Interviewer: The target is TrmO from Bacillota, an enzyme that methylates a modified adenosine at position 37 of tRNA. The stretch shown may be only one domain of it.
Target sequence: MKLVQIGCVHSPYKEKKDAPRQGKLKDTVSQIEIFDEYLSAMQRLSDLTHIIVLYWGDRADRSITMSPTPFDSEPIGVFASRSPNRPNPIAFCVCEIVAIKNNIIEVKNLDALDSSPVLDIKAYAAAIDAYPEAQRKGRGVHG
The starting binder is an antibody Fv, and residues are numbered straight along each chain as shown, not by an antibody scheme.
Starting heavy and light chains: VH: EVQLVESGGVLVKPGGSLKLSCAASGFDFSDYAMSWVRQTPEKRLEWVATIIQYIDIKYYTDDVKGRFTVSRDNARNNLFLQMSHLRSEDTGIYYCSRGKNSRRLDFWGRGTTLTVSS VL: DIQMTQSPTSLSVSVGETVTITCRISENIFSIMAWYQQKEGKSPQLLVYAADKLADGVPSRFSGSGSGTQYSLKINSLQSEDFGNYYCQHQTPSSRTFGGGTKVEIK

The predicted pose of the binder on its target:
Amino acid sequence: MKLVQIGCVHSPYKEKKDAPRQGKLKDTVSQIEIFDEYLSAMQRLSDLTHIIVLYWGDRADRSITMSPTPFDSEPIGVFASRSPNRPNPIAFCVCEIVAIKNNIIEVKNLDALDSSPVLDIKAYAAAIDAYPEAQRKGRGVHG
Amino acid sequence: EVQLVESGGVLVKPGGSLKLSCAASGFDFSDYAMSWVRQTPEKRLEWVATIIQYIDIKYYTDDVKGRFTVSRDNARNNLFLQMSHLRSEDTGIYYCSRGKNSRRLDFWGRGTTLTVSS
Amino acid sequence: DIQMTQSPTSLSVSVGETVTITCRISENIFSIMAWYQQKEGKSPQLLVYAADKLADGVPSRFSGSGSGTQYSLKINSLQSEDFGNYYCQHQTPSSRTFGGGTKVEIK
Repeated sequence: MKLVQIGCVHSPYKEKKDAPRQGKLKDTVSQIEIFDEYLSAMQRLSDLTHIIVLYWGDRADRSITMSPTPFDSEPIGVFASRSPNRPNPIAFCVCEIVAIKNNIIEVKNLDALDSSPVLDIKAYAAAIDAYPEAQRKGRGVHG
Repeated sequence: EVQLVESGGVLVKPGGSLKLSCAASGFDFSDYAMSWVRQTPEKRLEWVATIIQYIDIKYYTDDVKGRFTVSRDNARNNLFLQMSHLRSEDTGIYYCSRGKNSRRLDFWGRGTTLTVSS
Repeated sequence: DIQMTQSPTSLSVSVGETVTITCRISENIFSIMAWYQQKEGKSPQLLVYAADKLADGVPSRFSGSGSGTQYSLKINSLQSEDFGNYYCQHQTPSSRTFGGGTKVEIK
């Protein structure tokens, strides 16, 4: 199974410490460059206000399966967390489209570091994707 | 047709300063990333700097950070490299190049020669 | 930092021979590699990008291949105009590394 890189990120965030958590609110615009052979996949992207960006965390430690938690001393499996260190570091970020210029998508709220490989882009659909009531259960009960 | 013409390369003493220029024509300059690449006397190619389109983001190789500044004038289709604190290892032919995308440099100018020597 | 090694450093060959130049790279998950030709006294010209895609106007006797840590440029039936220097390059927005070069010269 082989992944195909469809583009890359241009961002002021050069290092992990510089990036906002989960792409939330900075006024900073990032660029998503789409490679020539995938330009037709951008048709009607301008109809959307928000997209899901899937990108590769190329700085991740891929040997990691457990992560510390902020709420107790017990580690948690990376699949029950949004830890960047994981066997397949596919990052998920919902972004607002600011503009589309040729093969460049300008977005807000992208938390990807500069030069991050882009794997895929999907339309964000709030009726399908949003679960504002979602929560984490008590740890001692469900472990 | 695409043309890139570099100028400004001269003999300069170590510690000196110099600004290189690249005049571009035959394409929509403001829509492209632009780069400087130098070739040493030993014929090695070394990337120096890149300035991307639309957003003010610039990239530099580590050796030149703090000494070189890349800039562009989209109204006049010019790319610039401002250099300071020049060293003998900065000697070489400086090429202006166009990035079709981040995977390749698809057009190169003729180069301008910089010699840094006492 | 990406480490790249290009080999051989030089080749002495005759017109009509097949030439293979190799570039090894420490990591290249998405197989991004470009190849450039520089004839004596000229600027570099793009031959291949994305490991195996031929640039516009490049003769079909040139081909690129490879994935992972090893990439090759092949010249089938070398012509007199093919003598010169060849360079591989791995390029991302923030990092652009060239191989050390291969001089291809007449035997």
What does the site look like?

Designer: It is a mixed surface of strands and loops. Target Glu33, Asp36 and Glu37 form an acidic stretch facing CDR-H3, with target Phe35 among them. CDR-H2 lies over target His10 and Gln31 and reaches Lys101, Asn102 and Ile104. The light chain covers a greasy patch of target Trp56, Pro117 and Leu119, and touches Ser115. Every structure here, and every gain, loss or tie, is a computed estimate, not a measurement.

Interviewer: I'll call the best design so far "the parent"; at first, that is the starting Fv. Take heavy Ile52Val and Tyr54Arg in CDR-H2 with heavy Asn101Lys in CDR-H3. Is this mutant worse at binding than the parent?

Designer: Yes, much worse by prediction, so the parent stays. In the parent, heavy Ile52 packs on target His10, while heavy Tyr54 packs on Lys101 and Ile104 and hydrogen-bonds to Asn102. Heavy Asn101 only grazes Glu33 and Asp36. The mutant has no reliable modelled pose, so its new contacts can't be read. One likely problem is heavy Arg54, which puts a positive charge where the parent's tyrosine meets target Lys101.

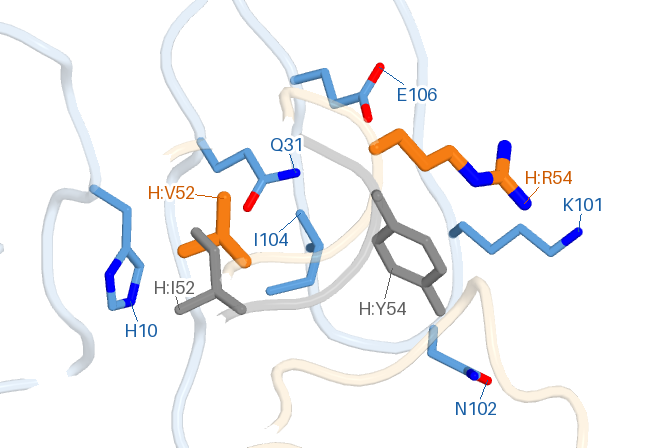
Heavy Tyr54Arg and Ile52Val, with old side chains gray, new ones orange, and target residues including His10, Lys101, Asn102 and Ile104 blue. Only one of the repeated predictions is pictured each time, with dashes for its possible hydrogen bonds; some don't hold up in repeat predictions, and the text doesn't count them.

Interviewer: What is the net effect on binding when the parent is altered with heavy Gln53Ser, heavy Arg103Tyr and light Ile32Arg?

Designer: A large net loss, as predicted, and the parent is unchanged. Its heavy Gln53, in CDR-H2, hydrogen-bonds through its backbone to target Gln31. Heavy Arg103, in CDR-H3, packs on Phe35 and forms a salt bridge with Glu37. Light Ile32, in CDR-L1, makes only marginal contact with Gln5. No trustworthy pose emerges for the mutant. Tyrosine at heavy 103 can't keep the salt bridge, which may contribute, but the three mutations aren't separated.

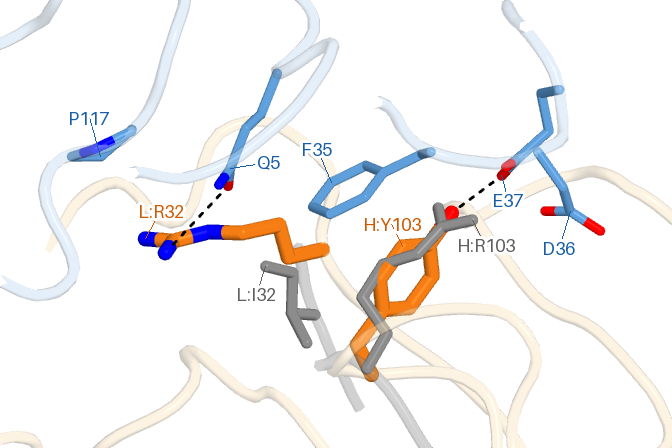
Heavy Arg103Tyr and light Ile32Arg, with target residues including Gln5, Phe35, Asp36 and Glu37.

Interviewer: If heavy Gln53Arg, Tyr54Phe and Arg103Ser went into the binder, would the complex be more or less stable?

Designer: Much less stable, the prediction says, so these mutations are dropped. The parent's contacts at all three positions are those already described, and again the mutant's pose is too uncertain to show what replaces them. Phenylalanine keeps the ring of heavy Tyr54 but lacks the hydroxyl, so the hydrogen bond to target Asn102 is a plausible casualty. How much each mutation costs is unknown.

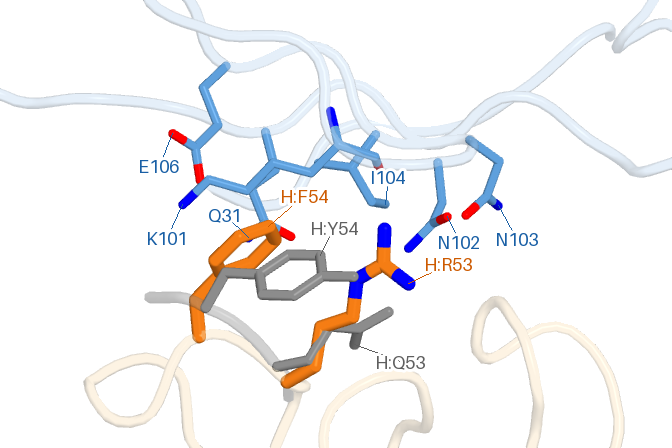
Heavy Tyr54Phe and Gln53Arg, laid onto the earlier design's pose, near target Gln31, Lys101, Asn102, Asn103 and Ile104.

Interviewer: What's the likely effect of heavy Tyr59Met with light Phe30Met and Ser94Asp?

Designer: Likely a large loss in predicted binding; the parent holds. Its heavy Tyr59, in CDR-H2, hydrogen-bonds to target His10 and Asp114 and packs on Asp114. Light Phe30, in CDR-L1, packs on Gln5, Trp56, Pro117 and Leu119. Light Ser94, in CDR-L3, hydrogen-bonds to Ser115 through both backbone and side chain. The model finds no dependable pose for the mutant. Methionine can't hydrogen-bond as tyrosine does, which probably hurts at heavy 59.

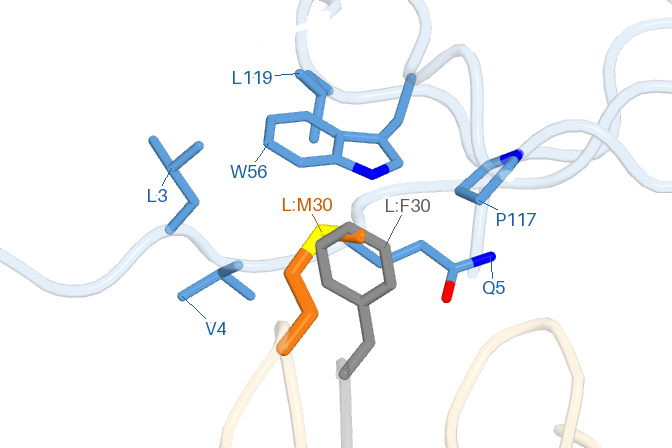
Light Phe30Met, with target residues including Gln5, Trp56, Pro117 and Leu119.

Interviewer: Can you tell me whether binding gets worse or better with heavy Asn101Asp and light Ile32Asn?

Designer: Better, most likely, so both mutations carry forward into a new parent. The direct contacts don't explain it: heavy Asp101 places a negative charge near target Glu33 and Asp36, which should repel, and light Asn32 still only skims Gln5. Elsewhere, light Ile29 now packs on Trp56 and light Lys53 forms a salt bridge with Glu37. Those may help, but the predicted gain belongs to the pair.

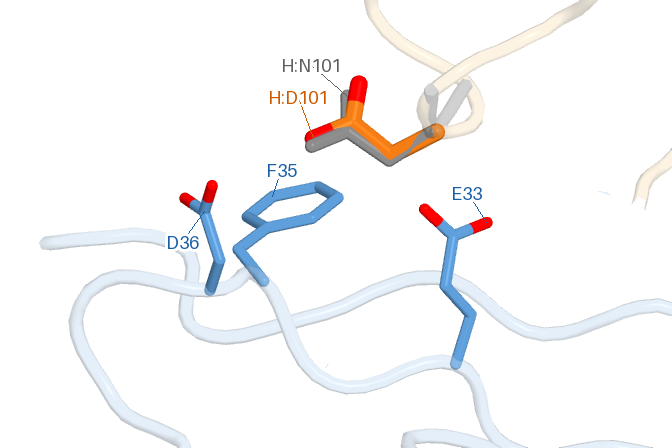
Heavy Asn101Asp beside target Glu33, Phe35 and Asp36.

Interviewer: Now heavy Tyr54Asp, heavy Asp101Lys and light Pro93Val. Is this mutant worse than the new parent?

Designer: Yes, far worse by prediction, and the parent remains. There, heavy Tyr54 still packs on target Lys101 and Ile104 and hydrogen-bonds to Asn102, heavy Asp101 sits near acids, and light Pro93, in CDR-L3, packs on Ser115. The mutant's pose is unresolved. Lysine at heavy 101 looks better matched to those acids on paper, so simple charge doesn't account for the result. Losing the aromatic ring at heavy 54 is a likelier cause.

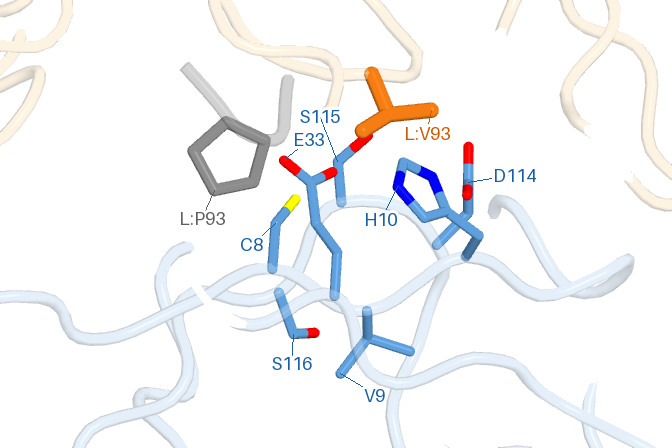
Light Pro93Val, laid onto the earlier design's pose, with target residues including Cys8, His10, Asp114 and Ser115.

Interviewer: What is the net effect of heavy Ile57Asp, heavy Arg103Trp and light Ser94Asp?

Designer: A large net loss in predicted binding, so none is kept. In the parent, heavy Ile57, in CDR-H2, packs on target Ser11. Heavy Arg103 packs on Phe35 and now bridges both Asp36 and Glu37. Light Ser94 has slipped to slight contact with Arg59 and Ser115. No clear pose is modelled for the mutant. Tryptophan at heavy 103 gives up a positive charge facing two acids, a probable but unisolated cost.

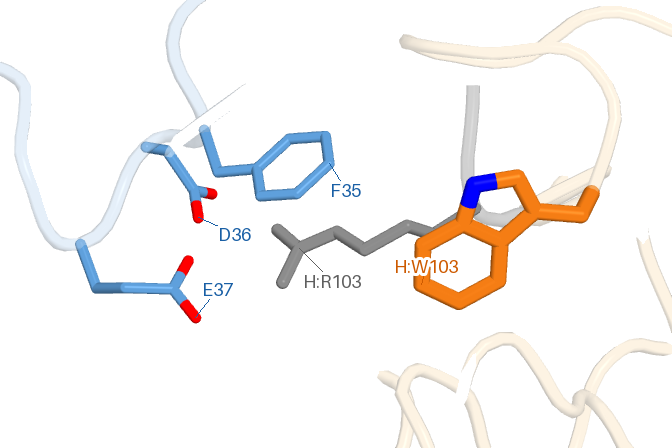
Heavy Arg103Trp, laid onto the earlier design's pose, near target Phe35, Asp36 and Glu37.

Interviewer: With light Ile29Ser, Phe30Asn and Ser94Glu, would the complex be more or less stable?

Designer: About equally stable, by prediction, and the parent stays. Light Ser29 loses the packing on target Trp56. Light Asn30 trades its broad greasy contact for a hydrogen bond to Gln5, and light Glu94 sits near Asp114, like charge beside like. That looks poor on paper, yet no loss is predicted, and the contacts don't say why.

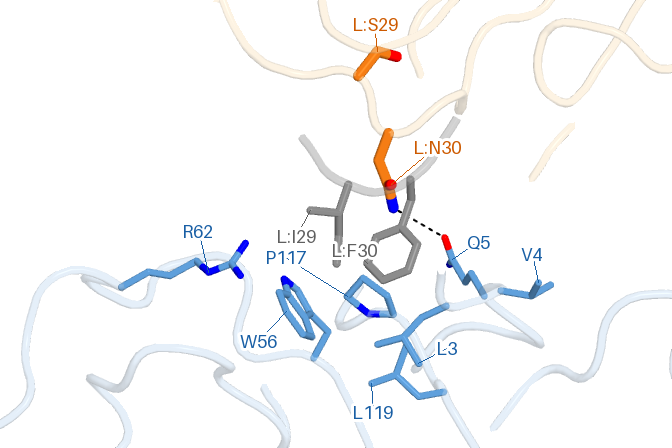
Light Phe30Asn and Ile29Ser, with target residues including Gln5, Trp56, Pro117 and Leu119.

Interviewer: What's the likely effect of heavy Ile52Pro with light Lys53Leu and Ser94His?

Designer: Likely a large loss in modelled binding; the parent is unchanged. Heavy Pro52 no longer holds target His10. Light Leu53, in CDR-L2, can't form the salt bridge that lysine makes with Glu37. Light His94 does gain packing and a hydrogen bond on Arg59, but heavy Gln53 loses its backbone bond to Gln31 and heavy Arg103 its bridge to Asp36. The lost charge pairing probably matters, though its share is unknown.

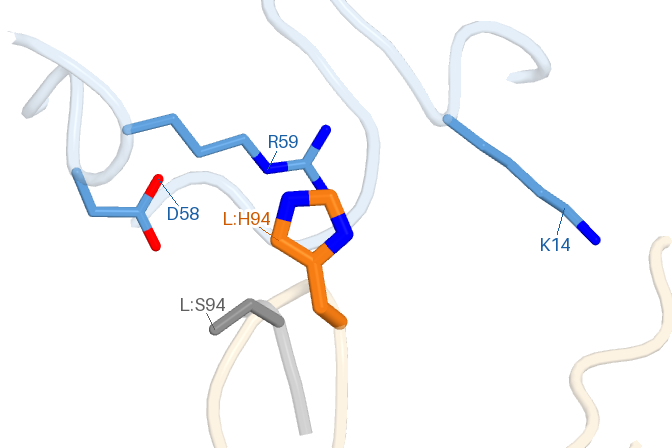
Light Ser94His near target Lys14, Asp58 and Arg59.

Interviewer: Does binding get worse or better with heavy Gln53Lys, light Thr92Lys and light Ser94Asn?

Designer: Better, most likely, and all three join the parent. Heavy Lys53 keeps the backbone hydrogen bond to target Gln31, adds one to Asn103 and packs on Ile104. Light Lys92, in CDR-L3, goes from a faint touch on Ser115 to a salt bridge with Asp58. Light Asn94 packs on Ser115 and hydrogen-bonds to it through backbone and side chain. Opposite charges meeting at Asp58 likely help, but the predicted gain is shared.

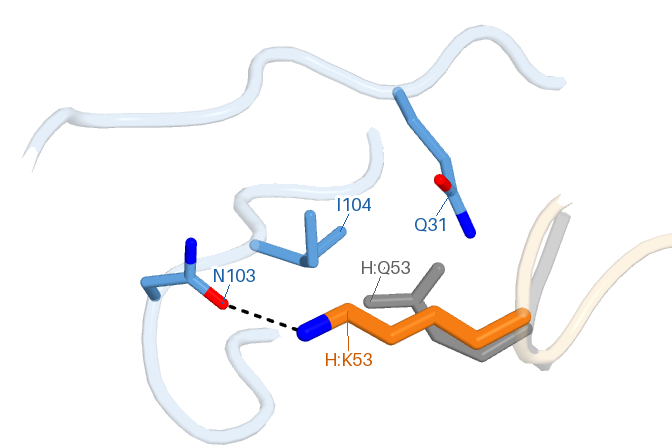
Heavy Gln53Lys beside target Gln31, Asn103 and Ile104.

Interviewer: Is the mutant with heavy Ser102Asp, heavy Arg104Ile and light Asn94Lys worse than this parent?

Designer: Yes, much worse as computed, so the parent stands. In CDR-H3, heavy Ser102 hydrogen-bonds to target Glu33 through backbone and side chain; aspartate keeps only the backbone bond and brings a second negative charge. Heavy Ile104 loses arginine's salt bridge with Asp36. Light Lys94 loses the Ser115 contacts and sits near Arg59, positive beside positive. Mismatched charge is the likely common thread.

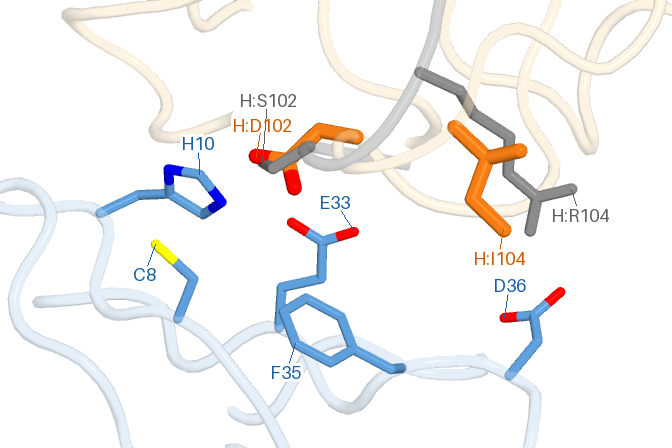
Heavy Ser102Asp and Arg104Ile, with target residues including Glu33, Phe35 and Asp36.

Interviewer: What is the net effect of heavy Arg103Ser with light Ser31Asn and Tyr49Phe?

Designer: A net gain in predicted binding, and all three are carried forward. Heavy Ser103 still packs on target Phe35 but gives up the salt bridge with Glu37. Heavy Lys100 now forms one with Asp36, which may compensate. Light Asn31, in CDR-L1, newly packs on Val4 and hydrogen-bonds to the backbone of Gln5. Light Phe49, a framework residue, just reaches Glu37. No single mutation can claim the gain.

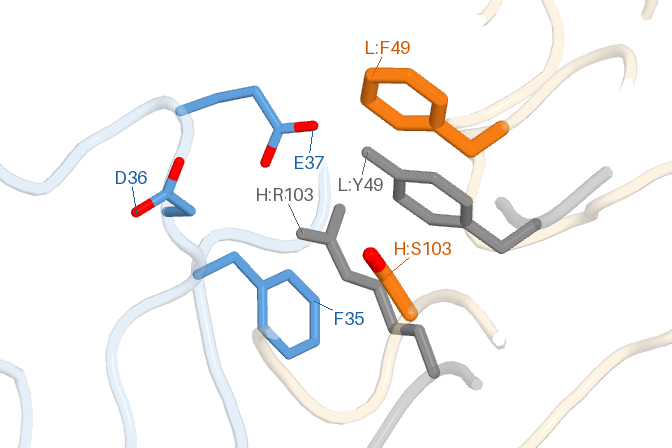
Heavy Arg103Ser and light Tyr49Phe near target Phe35, Asp36 and Glu37.

Interviewer: If heavy Ser30Glu, heavy Ala33Ser and light Gln91Asn went in, would the complex be more or less stable?

Designer: About equally stable, by prediction, so the parent is kept. The two heavy positions are in CDR-H1 and the light one in CDR-L3, and none has a steady target contact before or after. That probably explains the small effect. Elsewhere, heavy Ile55 gains packing on target His10 while heavy Lys100 loses its salt bridge with Asp36.

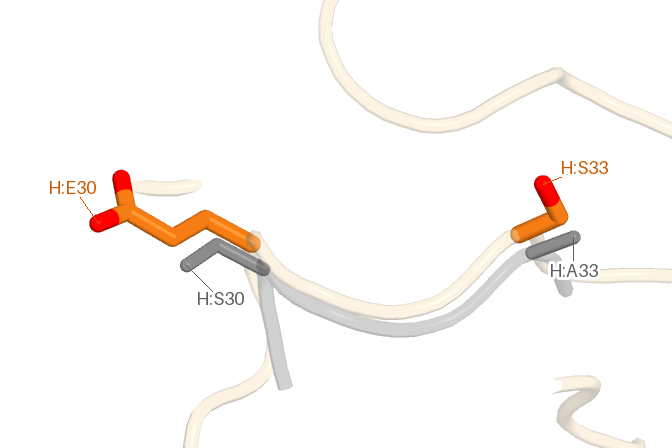
Heavy Ser30Glu and Ala33Ser, with no target residue close enough to be drawn.

Interviewer: What's the likely effect of heavy Lys53Glu, heavy Ser102Leu and light Lys53Tyr?

Designer: Likely a large loss in predicted binding, and the parent remains. Its heavy Lys53 hydrogen-bonds to target Asn103, heavy Ser102 makes its two kinds of hydrogen bond to Glu33, and light Lys53 packs on Glu37. The mutant's pose can't be relied on. Leucine's side chain can't hydrogen-bond to Glu33, a likely part of the cost.

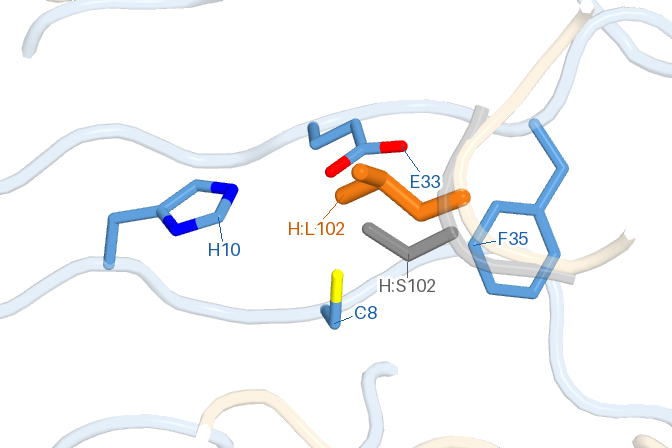
Heavy Ser102Leu, laid onto the earlier design's pose, near target Cys8, His10, Glu33 and Phe35.

Interviewer: And does binding get worse or better with heavy Tyr54Phe, Ile55Val and Tyr59Val, all in CDR-H2?

Designer: Worse, most likely, and by a wide margin; the parent stays. Heavy Phe54 keeps its packing on target Asn102 but not on Ile104. Heavy Val55 loses its hold on Gln31. Heavy Val59 drops every steady contact, where tyrosine packs on and hydrogen-bonds to both His10 and Asp114. Valine's smaller, nonpolar side chain at 59 is a likely contributor.

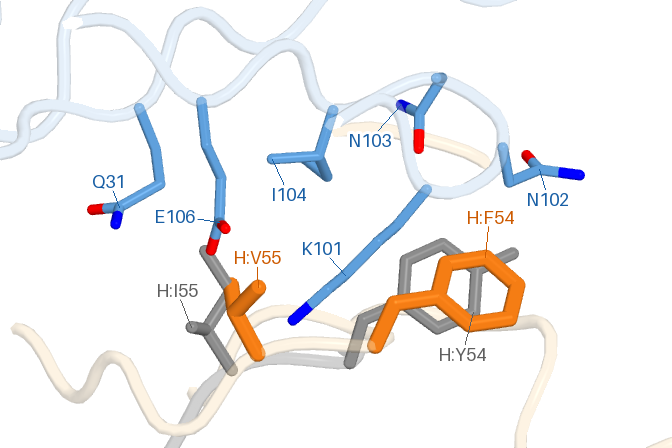
Heavy Tyr54Phe and Ile55Val, with target residues including Gln31, Asn102, Asn103 and Ile104.

Interviewer: So which design comes out best overall?

Designer: The parent from the heavy Arg103Ser, light Ser31Asn and Tyr49Phe mutant. It also carries heavy Gln53Lys and Asn101Asp, and light Ile32Asn, Thr92Lys and Ser94Asn. It is predicted to bind far better than the starting Fv, with a confident modelled interface.
Final heavy and light chains: VH: EVQLVESGGVLVKPGGSLKLSCAASGFDFSDYAMSWVRQTPEKRLEWVATIIKYIDIKYYTDDVKGRFTVSRDNARNNLFLQMSHLRSEDTGIYYCSRGKDSSRLDFWGRGTTLTVSS VL: DIQMTQSPTSLSVSVGETVTITCRISENIFNNMAWYQQKEGKSPQLLVFAADKLADGVPSRFSGSGSGTQYSLKINSLQSEDFGNYYCQHQKPNSRTFGGGTKVEIK

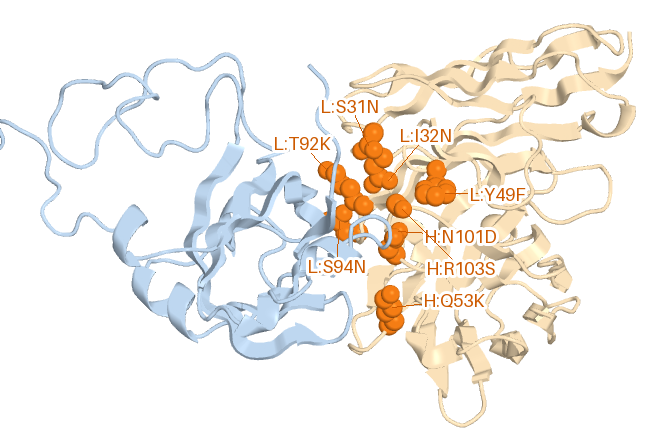
The whole final complex, target pale blue and binder pale orange, with side chains that differ from the start as orange spheres.

Interviewer: What does this target want from a binder?

Designer: The predictions favor keeping tyrosine at heavy 54 and 59: every replacement tried there falls in a much weaker mutant, though always alongside other mutations. They also favor isoleucine at heavy 52, and lysine at heavy 53 to reach target Asn103. Facing the acidic stretch, they favor a small serine at heavy 102 and arginine at heavy 104. Heavy 103 tolerates serine, at least in the final setting. Heavy 101 is a caution: aspartate sits in a gaining mutant and lysine in two losing ones, against simple charge logic.

On the light chain, they favor small polar asparagines at 31, 32 and 94, and lysine at 92 to pair with target Asp58. Light 94 looks poorly suited to aspartate, histidine or lysine, while glutamate appears in a neutral mutant. Phenylalanine at light 30 packs well, but asparagine there also came out neutral in company. What to avoid, then, is stripping the CDR-H2 tyrosines or setting positive charge beside target Arg59. Since mutations were always tested together, these are leanings, and whether any of these designs really binds is unknown.